Side-chain substitutions in a minibinder against an ASCH domain-containing protein

The target is an ASCH domain-containing protein with this sequence: MAAGRAVGSVRGMDLDDLPVTEFAFPGPLRDQLVAAILSGAKTTTSALVADYEHHGEPLPEAGLRSAVIDSAGRRVAAIELTDVRVVRLADIDLRHAVDEGEGDESVAQWRAGHEEFWYSPEVRAELGPDFTVDDDTLVLAQRFRLLHRASGG

The starting design is a 71-residue minibinder: MIEEMREALKYYEENLDSPAAGVKAVREYTDLAKEMLKDPDLSPEERAELEEVHEGLVELRRRYFRMSRNR

Modelled complex:
Amino acid sequence: MAAGRAVGSVRGMDLDDLPVTEFAFPGPLRDQLVAAILSGAKTTTSALVADYEHHGEPLPEAGLRSAVIDSAGRRVAAIELTDVRVVRLADIDLRHAVDEGEGDESVAQWRAGHEEFWYSPEVRAELGPDFTVDDDTLVLAQRFRLLHRASGG
Amino acid sequence: MIEEMREALKYYEENLDSPAAGVKAVREYTDLAKEMLKDPDLSPEERAELEEVHEGLVELRRRYFRMSRNR
Repeated sequence: MAAGRAVGSVRGMDLDDLPVTEFAFPGPLRDQLVAAILSGAKTTTSALVADYEHHGEPLPEAGLRSAVIDSAGRRVAAIELTDVRVVRLADIDLRHAVDEGEGDESVAQWRAGHEEFWYSPEVRAELGPDFTVDDDTLVLAQRFRLLHRASGG
Repeated sequence: MIEEMREALKYYEENLDSPAAGVKAVREYTDLAKEMLKDPDLSPEERAELEEVHEGLVELRRRYFRMSRNR
């Protein structure tokens, strides 16, 4: 390990030591989501509880720190989960939807965009051809704060 | 077959920008490797190689899940 590496030694947090969190697949959507995180516009994210159950993985808890990666696979920021809730899809509120940072102005807009994502070929390949969502679908609503950014790349 | 799976694993680990094809292929190879491991006639060497490749496929599949998980 090289002492004095610039960004890798930033503020007592080494991005290389954190577990990776990924926002969508590499490409335009990931680029938009990562930019929103870096600007502070995105402070929430949503996942399907079924995803975790399907893979036998425990749900994350508040306090979890992660490295955000961009479409080139570079670690660009550290975030920390500050609140984690399991809620019905129908119970997602406006503040959560707006804070996802995609410009949604209503829960209906947020939901339409997320259903389009969840029904994409990529997500259906993971969750199965019969996967559907409805008002009772359990969503992992996550809030996070930006700890710091990498200084370049 | 085991060599083919190993080559596919390497390819998709290096080519994450083709998500629909990669997700399908890696799932199919993971399931195939799991089925092949049920064969009691595998030599100890074949079993070890297949287990190693299967572990890599499972990990790559979990990465695809993480990519589909958060928006």

The site combines a target loop, V20 to P26, with nonpolar residues such as L29, F117 and V123 and many acidic ones, including E22, D51, E57, E102 and E126. The binder meets it with helix 3, the short C-terminal tail, and the region where helix 2 begins. All structures and outcomes here are computed predictions, and none has been measured in the laboratory.

Round 1 makes the substitution R71->D in the starting design. The binder's terminal arginine lies against target L29, H114 and F117, forms a salt bridge with E102 and hydrogen-bonds to the G113 backbone, while its own backbone bonds to target K42 and T45. The variant underperforms in silico. It cannot be placed reliably on the target, perhaps because a short acidic side chain is repelled by E102.

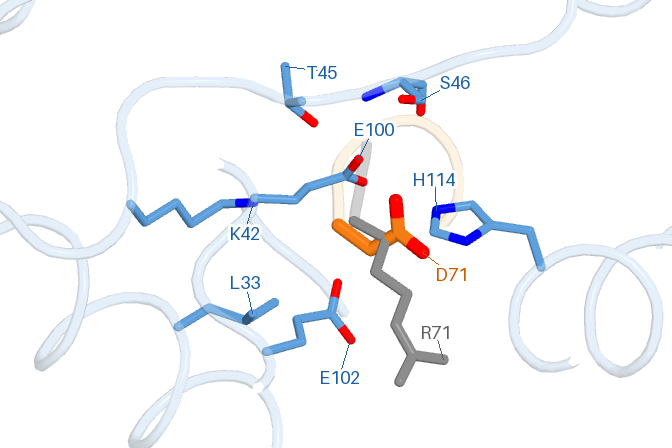
R71->D, with the old side chain in gray, the new one in orange and target residues including K42, E102 and H114 in blue. The close-ups each come from a single predicted structure, whose polar contacts are dashed; some don't hold up in repeat predictions, and the text doesn't count them.

Round 2 pairs A20->N with R27->Q in helix 2. A20 touches target E122, while R27 pairs with E126 and bonds to the A125 and E126 backbones. Predicted affinity is about the same, so the start remains the current lead. N20 rests on target P121, Q27 has no lasting contact, and binder R62 loses its bridge to target E57. These salt bridges may contribute little.

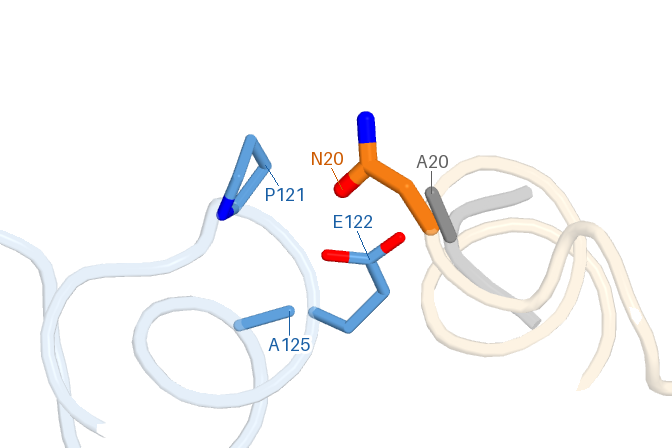
A20->N beside target P121, E122 and A125.

Round 3 tries R71->T, replacing the arginine that pairs with target E102. This is expected to reduce affinity, and no dependable binding pose emerges. Threonine is neutral, so charge repulsion alone is unlikely to explain this position's sensitivity.

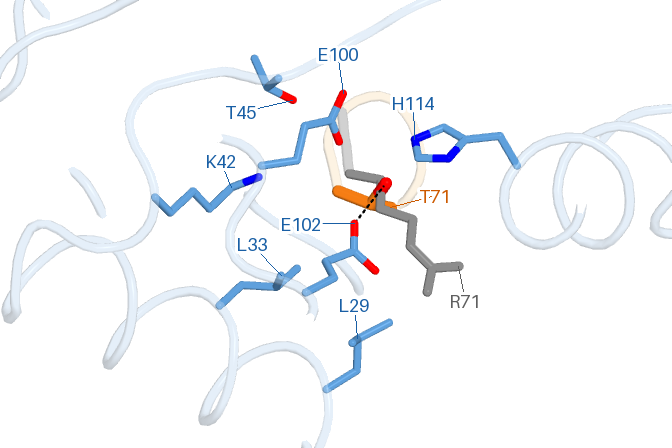
R71->T among target L29, E102 and H114.

Round 4 introduces F65->T in helix 3, where the ring leans on target H55 and E126. The variant outperforms the start in silico and becomes the current lead. T65 still touches H55 and hydrogen-bonds to both residues, although binder R62 lets go of target E57. A smaller side chain plausibly fits this polar patch better.

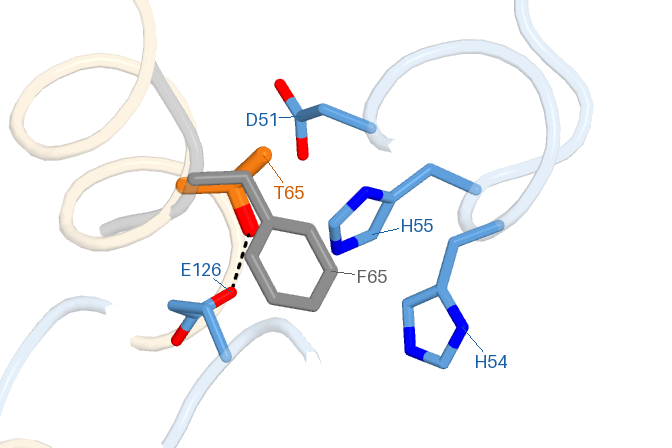
F65->T near target H55 and E126.

Round 5 tests R71->W, at the arginine spanning target L29, F117 and E102. The substitution is predicted to be harmful. Tryptophan keeps much of the packing and reaches target L33, but loses the E102 salt bridge and G113 hydrogen bond, and binder S68 leaves target V123. The pocket seems to need arginine's charged tip as well as its length.

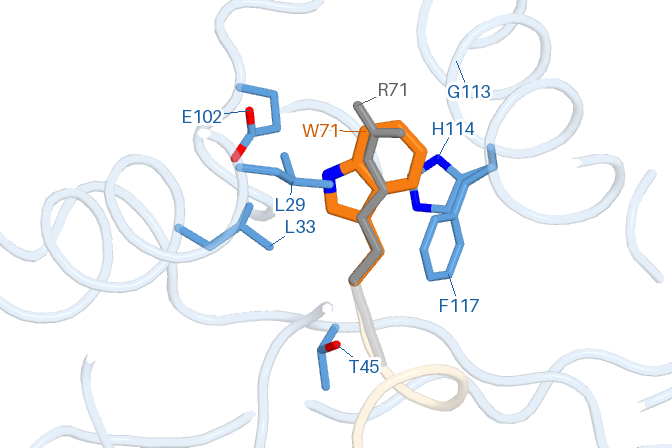
R71->W among target L29, L33, E102, H114 and F117.

Round 6 makes N70->E in the tail. The asparagine touches target F23, hydrogen-bonds to Q142 and pairs backbone to backbone with A24. Affinity is expected to fall sharply. The variant has no reliable pose, but a negative charge may be unwelcome on so acidic a surface.

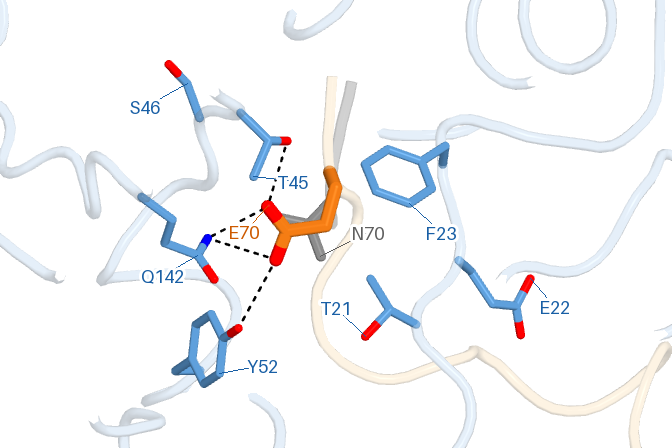
N70->E near target E22, F23 and Q142.

Round 7 combines T65->I and R66->Q in helix 3. T65 hydrogen-bonds to target H55 and E126, and R66 forms a salt bridge with target E22. The pair is predicted to be helpful, and both are carried forward. I65 keeps only the packing on H55, while Q66 bonds to the target backbone at V20 and E22. Binder N70 trades target Q142 for the E22 backbone, and binder M67 and R69 gain packing on target A24 and D51, respectively. A closer fit along the loop may be responsible, though neither substitution can be credited alone.

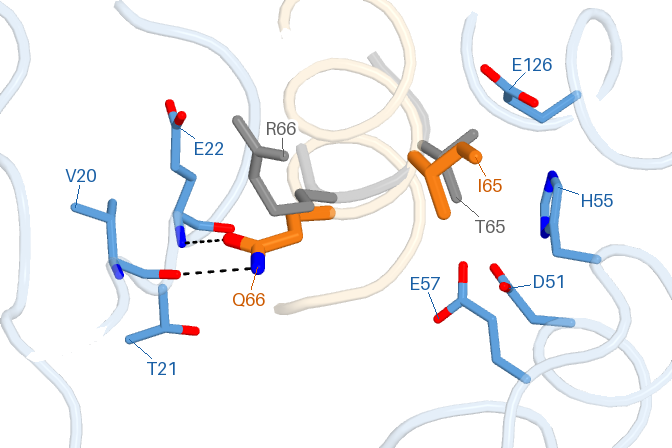
T65->I and R66->Q with target V20, E22, H55 and E126.

Round 8 applies R61->K to a helix 3 arginine paired with target E126. The change is predicted to be harmless but brings no clear gain, and it is not kept. Lysine finds no stable partner, suggesting that this bridge is dispensable.

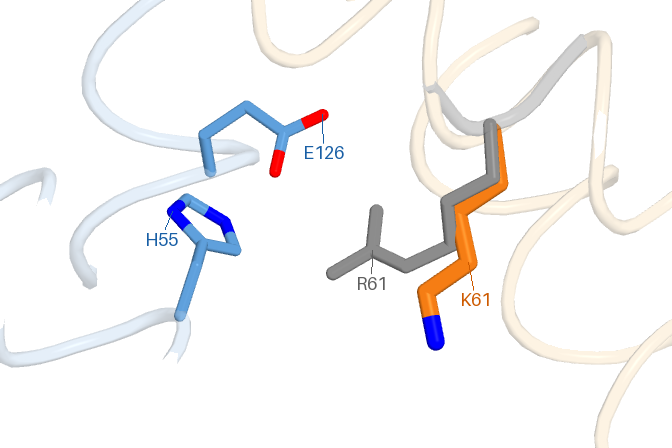
R61->K beside target H55 and E126.

Round 9 joins Y64->W with N70->G. Y64, in helix 3, rests on target F25, while N70 touches F23 and bonds to T21 and the E22 and A24 backbones. In silico, this design underperforms the current lead. W64 only grazes F25, and G70 retains just the A24 bond. Packing on target E22 shifts from binder R63 to Q66. Either substitution could be loosening the hold on the loop.

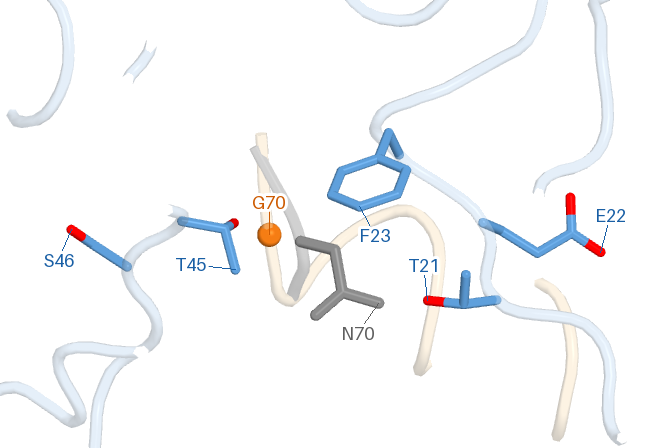
N70->G near target T21, E22 and F23.

Round 10 changes the same loop-binding asparagine alone, with N70->F. Predicted affinity holds about level, and N70 stays. The ring lies against target T21 and F23 and the backbone bond to A24 survives, so packing may compensate for the lost hydrogen bonds.

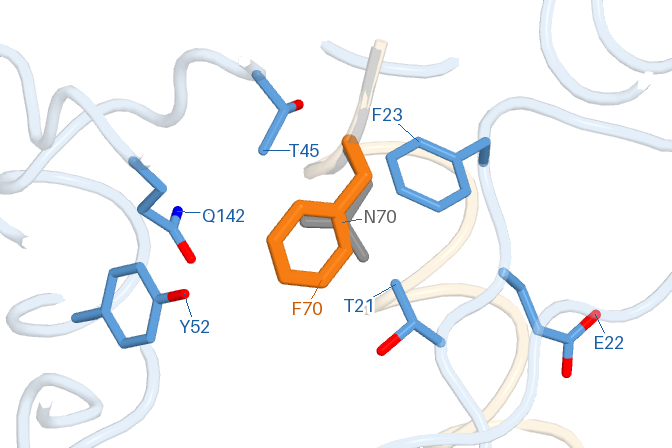
N70->F beside target T21 and F23.

Round 11 makes M67->A in helix 3, where methionine covers target E22, A24, F25 and P26. The variant performs much like the current lead in silico and is set aside. Alanine still touches A24 and F25, and binder R62 gains a bridge to target E22. The long side chain appears optional.

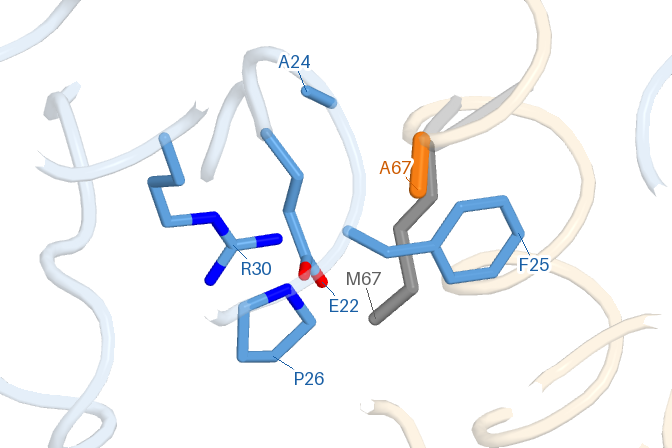
M67->A against target E22, A24, F25 and P26.

Round 12 brings P19->G to the loop before helix 2, where proline contacts target F25 and E122. It is expected to enhance affinity and enters the current lead. Glycine merely brushes E122, which binder V23 now touches, and binder M67 loses target P26. These contacts do not readily explain the gain, though a more flexible loop might let helix 2 settle better.

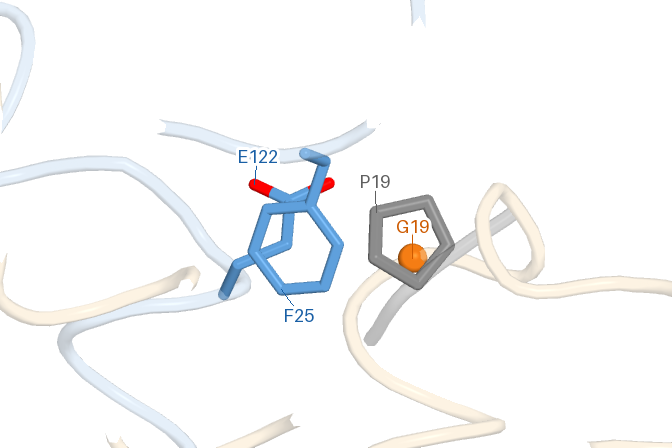
P19->G near target F25 and E122.

Round 13 tests S68->A, at a helix 3 serine tucked against target F25 and V123. The predicted effect is neutral, and serine is retained. Alanine keeps both contacts and adds target E126. Binder V23 gains target F25, while binder N70 loses its bond to target T21. The serine hydroxyl seems unnecessary.

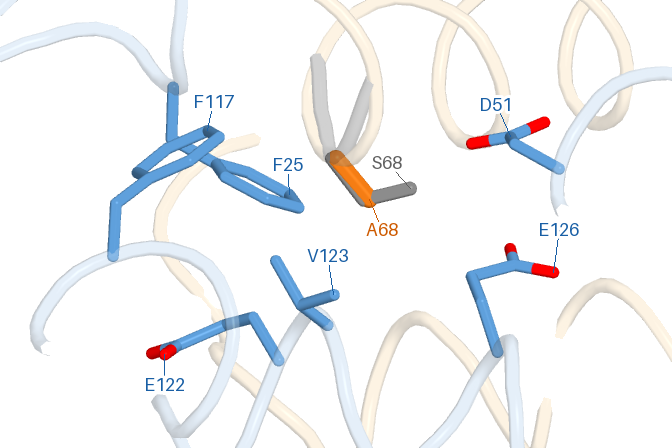
S68->A among target F25, V123 and E126.

Round 14 puts S68->K at that same contact with target F25 and V123. This is predicted to be very harmful. No trustworthy pose results, and a likely reason is that lysine is too long for the partly nonpolar space.

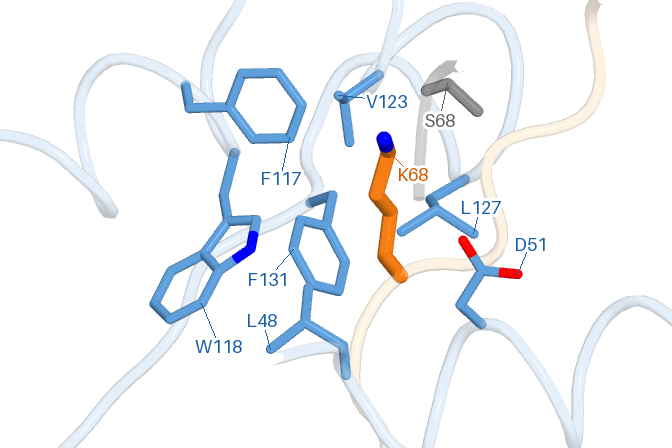
S68->K laid onto the earlier design's pose, with target D51, F117, V123 and L127.

Round 15 makes R62->Y in helix 3, where the arginine now lacks a consistent target partner. Expected affinity hardly moves, and the current lead stands. Tyrosine touches and hydrogen-bonds to target E57, while binder V23 loses target E122. An added contact need not bring a net benefit.

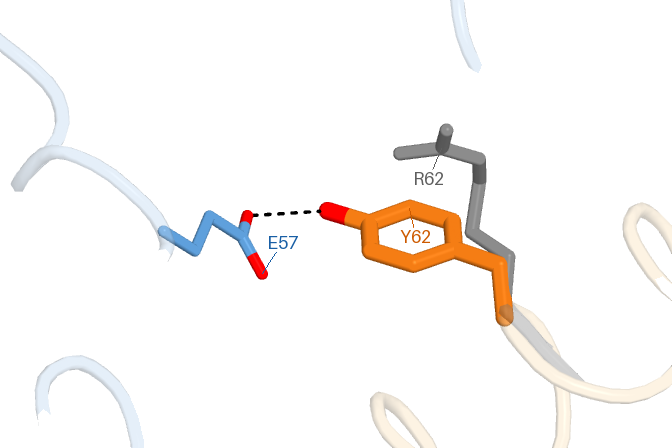
R62->Y beside target E57.

Round 16 couples A20->G with N70->Q. In the current lead, A20 sits on target P121 and N70 engages target T21 through A24. Together they are expected to reduce affinity. G20 only skims target P121, E122 and A125, whereas Q70 preserves the asparagine's contacts and binder M67 regains target P26. Glycine may weaken helix 2 or its packing, but the two effects cannot be separated.

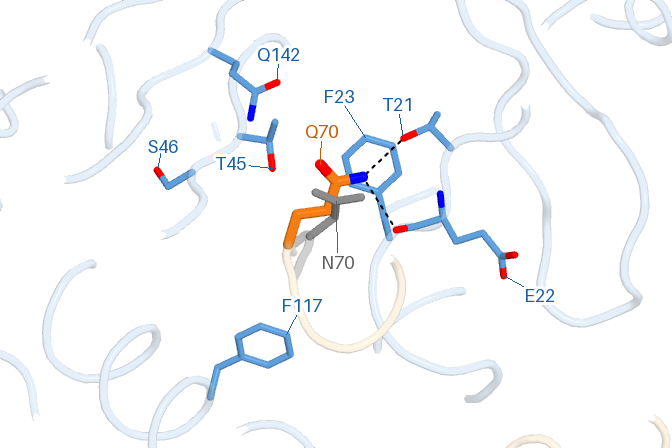
N70->Q near target T21, E22 and F23.

Round 17 combines S18->D, at a loop residue with no regular target contact, and S68->V, at the serine facing target F25 and V123. The pair is predicted to make little difference and is not adopted. D18 remains unengaged, while V68 adds target E122 and E126. Binder R27 regains its bridge to E126, and binder V23 leaves E122. Position 68 apparently has room for modest growth.

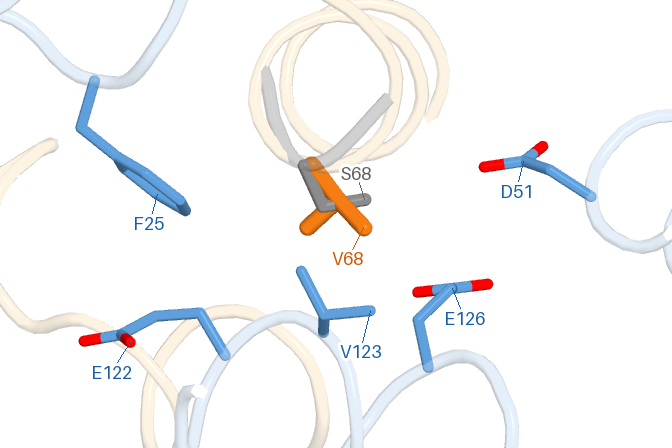
S68->V among target F25, E122, V123 and E126.

Round 18 makes R61->H and R69->W in helix 3. R61 pairs with target E126, while R69 lies on target D51 and Y52 and forms salt bridges with D51 and E57. The variant underperforms by a wide margin in silico. H61 hydrogen-bonds to E126, and W69 touches D51, Y52 and E57 without pairing charges. Binder V23 also loses target E122, and binder R63 moves away from the like-charged target R30. Since the bridge at 61 seemed dispensable earlier, losing R69 is the likelier cause, although it is not tested alone.

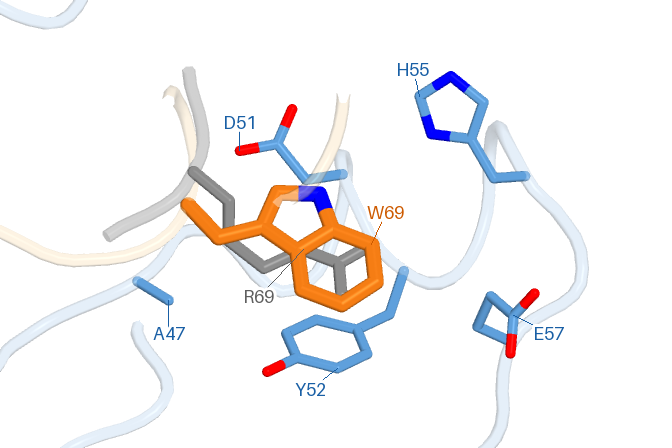
R69->W with target D51, Y52 and E57.

The best design is the lead from round 12, which differs from the start by P19->G, F65->I and R66->Q and far outperforms it in silico, with a confidently predicted interface. Its sequence is: MIEEMREALKYYEENLDSGAAGVKAVREYTDLAKEMLKDPDLSPEERAELEEVHEGLVELRRRYIQMSRNR

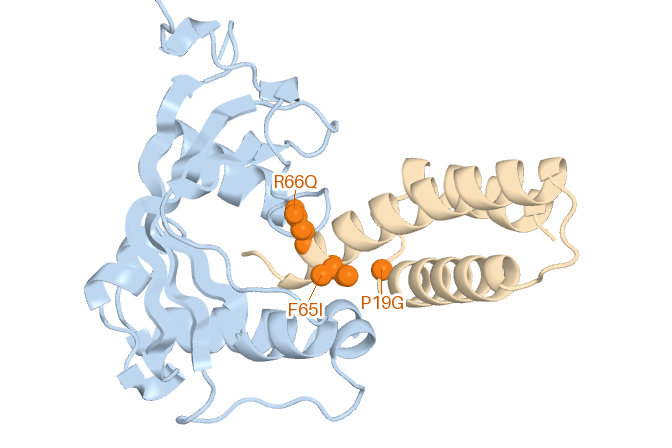
The whole final complex, with the target pale blue, the binder pale orange and side chains that differ from the start as orange spheres.

The predictions favor a binder anchored by the end of helix 3 and its tail. Position 71 prefers arginine, which lies along target L29, H114 and F117 and reaches E102, and position 69 probably needs its positive charge beside target D51 and E57. Position 70 bonds through its backbone to target A24 and accepts asparagine or phenylalanine against F23. Position 68 suits a small, uncharged side chain such as serine, alanine or valine.

Around that core, the predictions favor a branched residue smaller than phenylalanine at 65, with isoleucine accompanied by glutamine at 66, and glycine at 19. Binder positions 27, 61, 62 and 67 tolerate the changes tried. The changes to avoid are replacing R71, placing glutamate at 70 or lysine at 68 and, less certainly because they come paired with other substitutions, tryptophan at 69 or glycine at 20 or 70.